Point mutations in a minibinder against a Knoellia flava hemerythrin domain-containing protein

The target was a hemerythrin domain-containing protein from Knoellia flava.

Target sequence: MKQLDLPGQTHVAEGPLDHTGMYVMHHAFRRDLARFAAAATATPLGDLDTWAALSARWDRFCHVLHEHHHAEDTHYWPVLHAAVSARGTDSDRAEVTAMSDEHAEIDPALAALTTAWRAMADHPCDDHRHALEIRLAGLRELLGAHLEHEETVVLPLVQRVMNEDEMAGVELAIQKGYRLRDTPFMIGWV

Starting minibinder: RSMSPYLRMYLEYVVENPDDPEEVQDAYNIAEQIVNGDFREYYESLSPEDQEFIRSVLEFLKSQ

Modelled complex:
Amino acid sequence: MKQLDLPGQTHVAEGPLDHTGMYVMHHAFRRDLARFAAAATATPLGDLDTWAALSARWDRFCHVLHEHHHAEDTHYWPVLHAAVSARGTDSDRAEVTAMSDEHAEIDPALAALTTAWRAMADHPCDDHRHALEIRLAGLRELLGAHLEHEETVVLPLVQRVMNEDEMAGVELAIQKGYRLRDTPFMIGWV
Amino acid sequence: RSMSPYLRMYLEYVVENPDDPEEVQDAYNIAEQIVNGDFREYYESLSPEDQEFIRSVLEFLKSQ
């Protein structure tokens, strides 16, 4: 199966299992963080409407990222962990455990940024801009390392130890977990 | 085969929130590569329903 290789992607995990959605989601997260960082620097302090829109867009970004991590932690990584226990090594099992640990490290950085975006939208000032810039740079490093770790180690591990039936089960469980009613334009296509 | 649920979620998000030209352009480029470009083999493996979905997304994003 041909796998996507999108801008910013760090590896292509070749094999029969479908990583298309993972690569698309990772691309979107990388792009969005870069754009938030650029907007925090470039937006004039007096542009109150833009600061409010950025804070609202940040809330949507966090929602999507949390749903992505939740689906992995709840539906994907447990299946991968079982496959590794049956067909992998102790080193492979440690890599899967690291994914959820990294999610737990990212969550406080997201929460701090949510607070920082709201403070900026409520009262734009250079101190709030500086706080946003520092926190966004830290999150870009933290999330970027996590995405690279997943792409270079864990997605190839999936190709080695999981089969198509296991992946189909994961995909079905993830699909059932998503809330399509928050996208009414697209509801008629599902 | 069914479309990846992450790909579906991504495309649905952009269609529902088409207020960022860069997001729209990126989603358009990805959908175009799937339907008409280098990733056509994936598109051809999809169910008729999922093929219609991504074609409809492509038409919407083109109009933005």

All structures and effects came from comparing computed models of the complex, and none was measured.

The first mutant carried Phe39→Leu, in a binder loop where the ring lay against target Lys2, Gln3 and Leu4. Predicted affinity fell relative to the parent sequence, meaning the best design so far. Leucine reached the same residues, but the binder shifted and lost contacts elsewhere, including the salt bridge from its Asp20 to target Arg57. A flat ring probably seated this loop better.

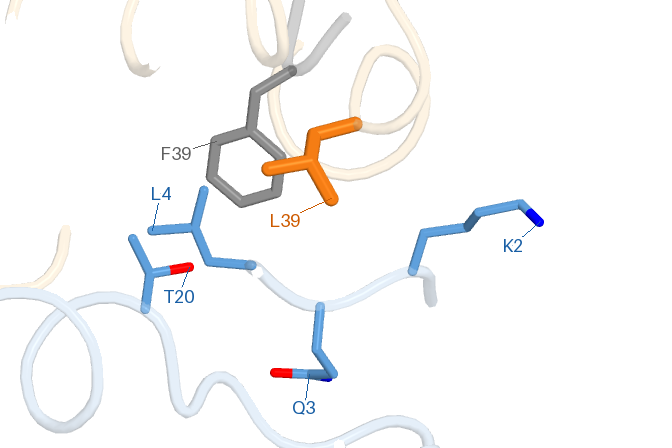
Phe39→Leu beside target Lys2, Gln3, Leu4 and Thr20, with the old side chain gray, the new one orange and target residues blue. Each close-up shows one of several predicted models, with close polar atoms joined by dashes; the description keeps to bonds found in a majority of the models.

Tyr10→Met replaced a ring in the binder's first helix that rested on target Val24 and Ala28. This pushed predicted binding downward. Methionine met target Leu180 instead, and the binder moved, losing the hydrogen bond from its Asp26 to target His27. The flexible chain apparently could not hold the ring's place.

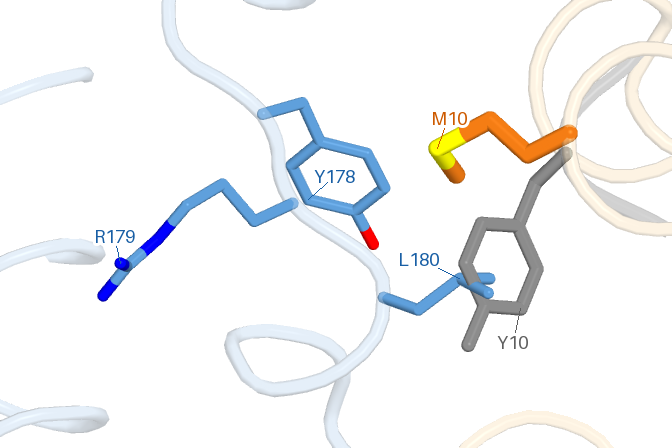
Tyr10→Met near target Tyr178, Arg179 and Leu180, with the old binder superimposed on the new pose.

Asp38→Tyr altered a binder loop residue that made a backbone hydrogen bond to target Lys2. The mutant was expected to bind less tightly than the parent sequence. Tyrosine kept that bond and added packing on Lys2, while binder Tyr42 lost touch with target Thr20. These changes did not clearly explain the decline.

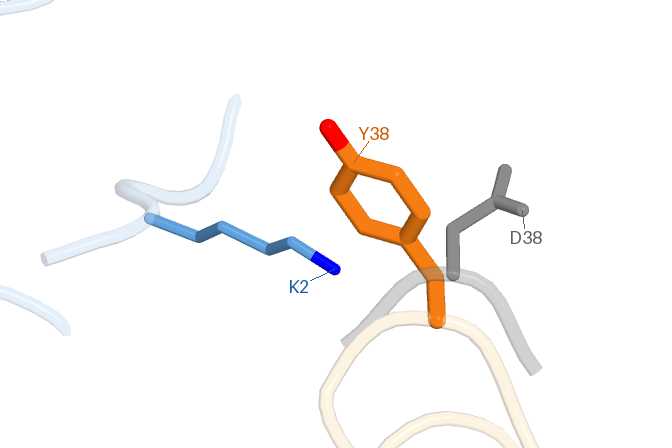
Asp38→Tyr beside target Lys2.

In the binder's second helix, Asp26→Glu lengthened an acid that hydrogen-bonded to target His27 and formed a salt bridge with Arg31. The prediction was a worse binder. Glutamate retained both interactions, but binder Asp20, Asp38 and Tyr42 each lost a contact, suggesting that the extra length disturbed the surrounding fit.

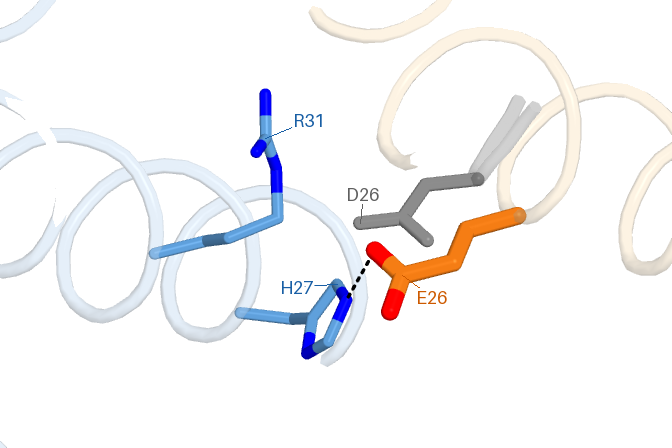
Asp26→Glu beside target His27 and Arg31.

Pro5→Arg changed a residue early in the binder's first helix that sat against target Glu171, Ile174 and Gln175. Compared with the parent sequence, the mutant was predicted to bind far more weakly. No reliable placement of the binder emerged, so new contacts could not be assigned. A long, charged chain may have been unsuitable beside the nonpolar Ile174.

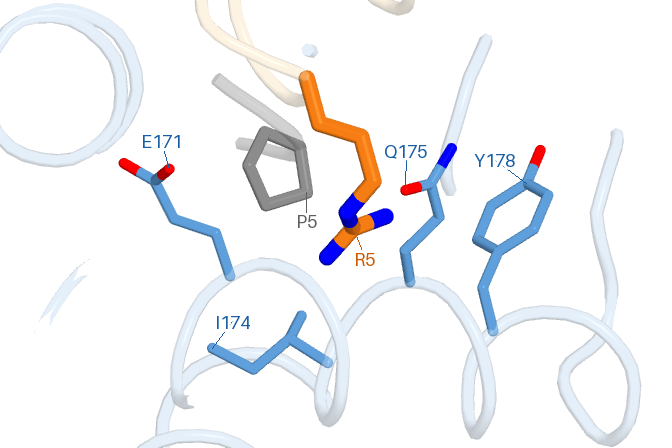
Pro5→Arg with target Glu171, Ile174, Gln175 and Tyr178.

Phe39→Ala removed the binder ring lying along target Lys2, Gln3 and Leu4. With this mutation, the binder was expected to fall far short of the parent sequence. Its position on the target became uncertain. Together with the leucine result, this suggested that the site needed a large, flat side chain.

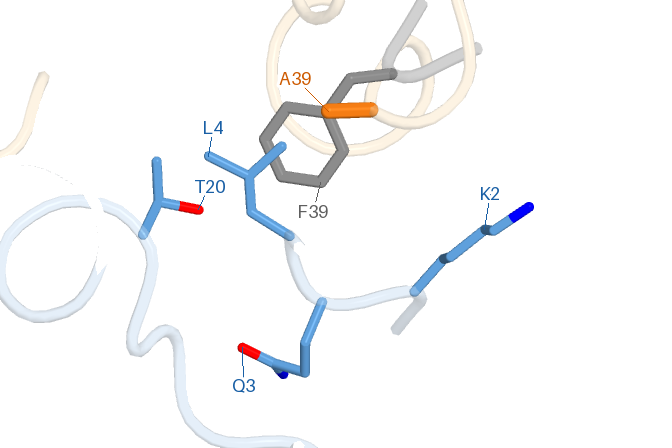
Phe39→Ala with target Lys2, Gln3, Leu4 and Thr20.

Glu22→Lys reversed a charge in the binder's second helix, where glutamate leaned on target Arg35 and formed a salt bridge with it. Predicted affinity went down. Lysine still touched Arg35, but attraction had presumably given way to repulsion between positive charges.

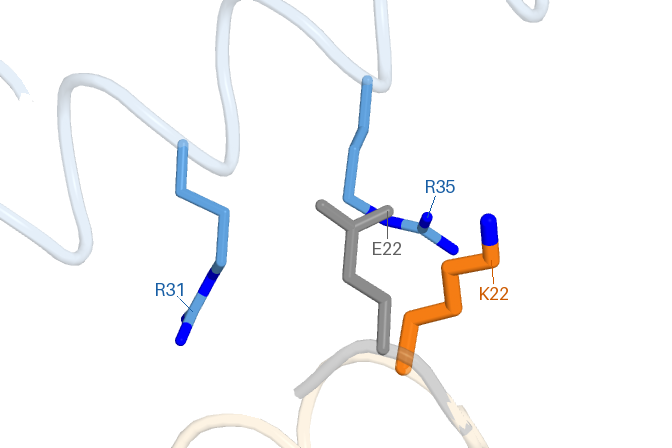
Glu22→Lys near target Arg31 and Arg35.

Val15→Ile enlarged a residue in the binder's first helix that contacted target Phe185. The mutation left predicted binding about where it was. Isoleucine made no consistent target contact, so the valine contact had probably contributed little. The parent sequence was retained.

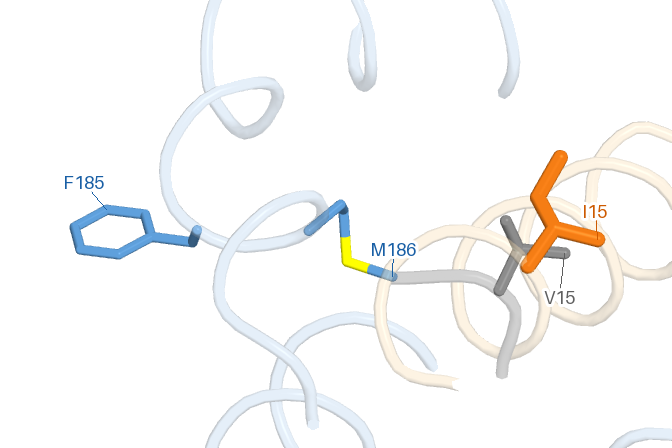
Val15→Ile near target Phe185 and Met186.

Phe39→Tyr added a hydroxyl to the binder ring that covered target Lys2, Gln3 and Leu4. The mutant was expected to bind more tightly, and it became the parent sequence. Tyrosine preserved the packing and added a hydrogen bond to the backbone of target Asp5. It likely supplied both the ring that leucine and alanine lacked and a polar anchor.

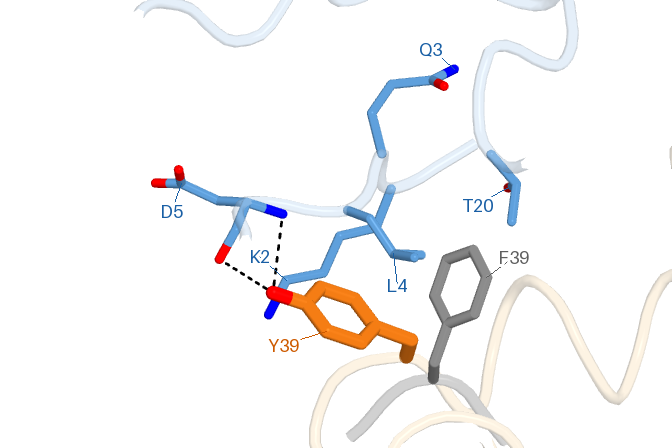
Phe39→Tyr with target Lys2, Gln3, Leu4, Asp5 and Thr20.

Glu23→Ala removed an acid in the binder's second helix that formed salt bridges with target Arg31 and Arg57, although it also lay near the acidic Asp32. The result was a much worse predicted binder. Alanine had no lasting target contact, the binder shifted, and its Asp20 also parted from Arg57. The salt bridges had apparently helped to orient the binder.

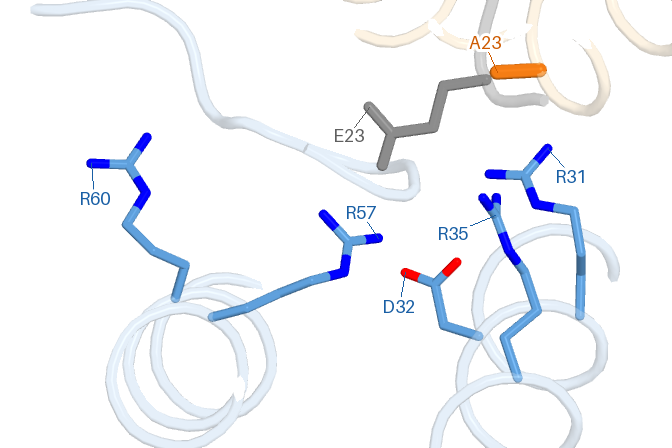
Glu23→Ala with target Arg31, Asp32, Arg35, Arg57 and Arg60.

Glu23→Lys put a positive charge in place of the same binder link to target Arg31 and Arg57. Against the parent sequence, the mutant was modelled as binding more weakly. Lysine paired with target Asp32 but lay close to the like-charged Arg31. The new salt bridge may explain why the decline was smaller than with alanine.

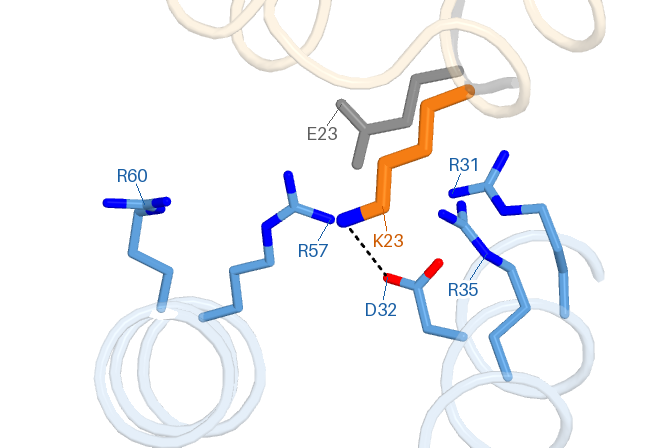
Glu23→Lys with target Arg31, Asp32, Arg35, Arg57 and Arg60.

Pro5→Phe placed an aromatic ring where the binder's proline met target Glu171, Ile174 and Gln175. With phenylalanine included, the binder was predicted to outperform the parent sequence, and the mutation was carried forward. The ring lay against target Ile174, Gln175 and Tyr178, while binder Ser4 and Tyr6 gained hydrogen bonds to the target's Gly21 backbone and Tyr178, respectively. A broad nonpolar face probably suited this patch better than proline or arginine did.

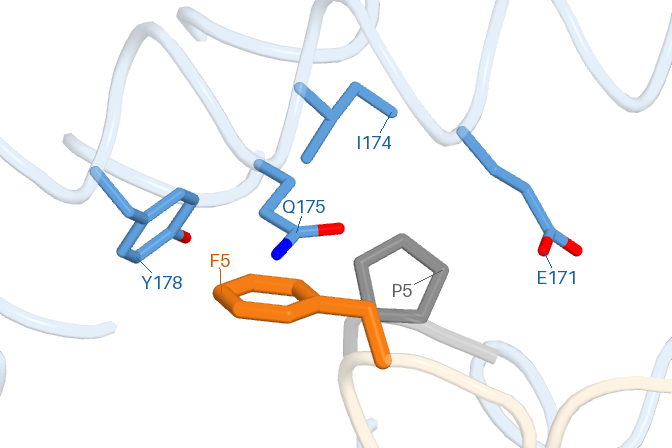
Pro5→Phe with target Glu171, Ile174, Gln175 and Tyr178.

Tyr13→Asn shortened a residue in the binder's first helix, which in the current parent sequence rested on target Ile187 and Gly188. Predicted affinity rose, and this mutant became the parent sequence. Asparagine contacted target Trp189, and binder Tyr6 gained a hydrogen bond to target His68. The smaller side chain may have let the helix settle more favorably beside this target loop.

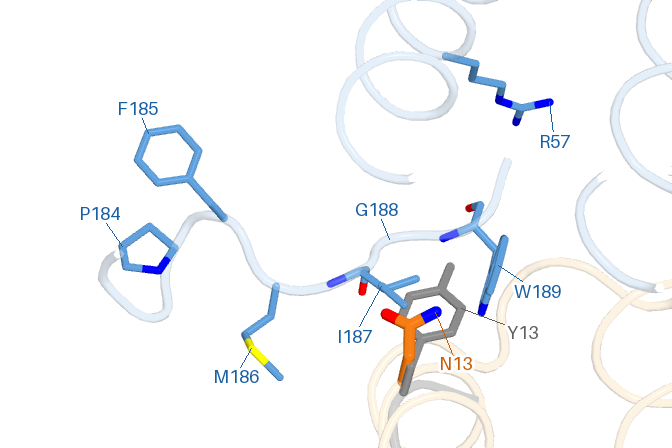
Tyr13→Asn with target Arg57 and the segment from Pro184 to Trp189.

Asp38→Ala trimmed a binder loop residue that by then only grazed target Lys2. Predicted binding was essentially unmoved, and the mutation was not kept. Alanine made similarly marginal contact, so the acid appeared dispensable, although tyrosine had fared worse here earlier.

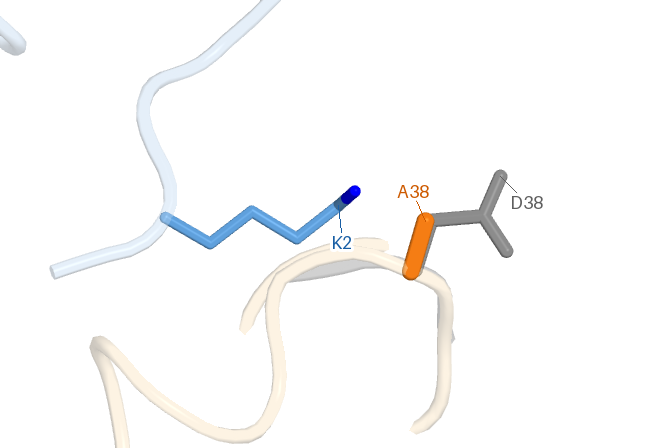
Asp38→Ala beside target Lys2.

Phe5→Lys exchanged the binder ring on target Ile174, Gln175 and Tyr178 for a flexible, charged chain. The mutant was expected to bind far less tightly than the parent sequence. Lysine touched only Tyr178, and neighboring binder Tyr6 lost its contact with target Ile174 and its hydrogen bond to His68. As with arginine, a positive side chain seemed a poor substitute for nonpolar packing.

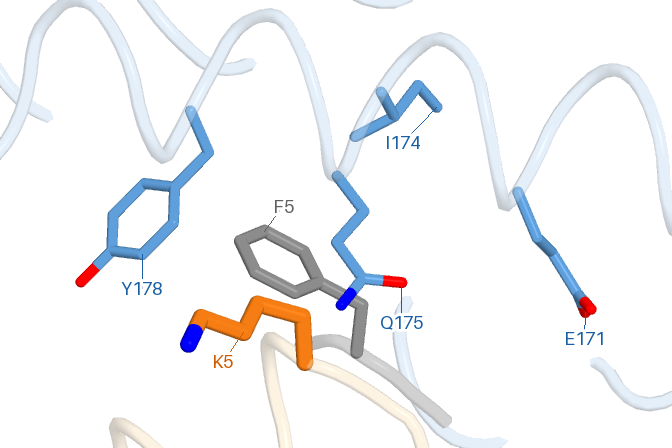
Phe5→Lys with target Glu171, Ile174, Gln175 and Tyr178.

Glu41→Asp shortened an acid in the binder's third helix that scarcely reached target Met1 and Lys2. The prediction was no appreciable change in binding. Aspartate hydrogen-bonded to the Lys2 backbone, and binder Asp20 regained its salt bridge with target Arg57. Why these contacts brought no benefit was unclear, and the mutation was not adopted.

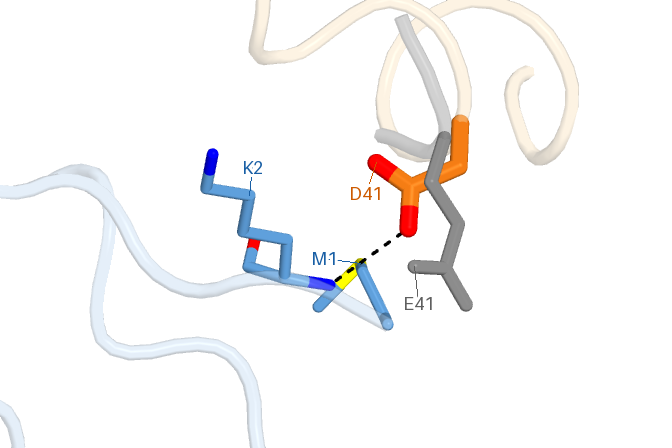
Glu41→Asp beside target Met1 and Lys2.

The best design combined Phe39→Tyr, Pro5→Phe and Tyr13→Asn. It was predicted to bind far better than the starting design, and its interface was modelled with confidence.

Final minibinder: RSMSFYLRMYLENVVENPDDPEEVQDAYNIAEQIVNGDYREYYESLSPEDQEFIRSVLEFLKSQ

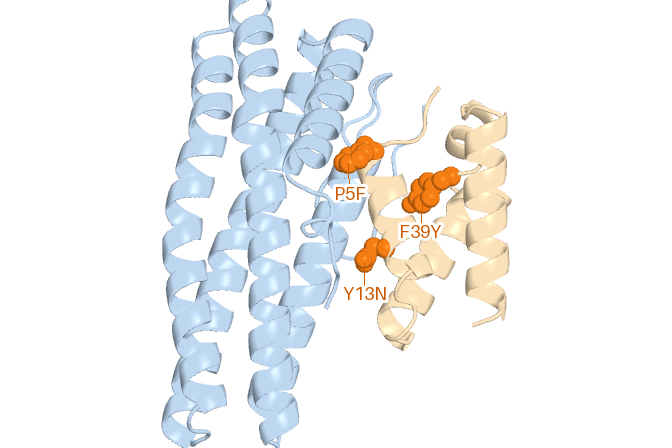
The whole final complex, with the target pale blue, the binder pale orange and side chains that differ from the start as orange spheres.

Overall, the predictions favored aromatic side chains at separate patches of the target. Binder position 5 did best with phenylalanine against target Ile174, Gln175 and Tyr178. Position 39 did best with tyrosine, which covered target Lys2 to Leu4 and bonded to the Asp5 backbone. Tyrosine also beat methionine at position 10, beside target Val24, whereas position 13 preferred the smaller asparagine, beside target Trp189. Binder Tyr6 and Tyr42 supplied further packing and hydrogen bonds but were not varied.

The target's basic patch around Arg31 and Arg35 favored acids, with glutamate at binder positions 22 and 23 and the shorter aspartate at 26. Positions 15, 38 and 41 accepted isoleucine, alanine and aspartate, respectively, without predicted gain. The predictions argued against positive charge at positions 5, 22 and 23, a bulky ring at 38, and loss of either the acid at 23 or the ring at 39.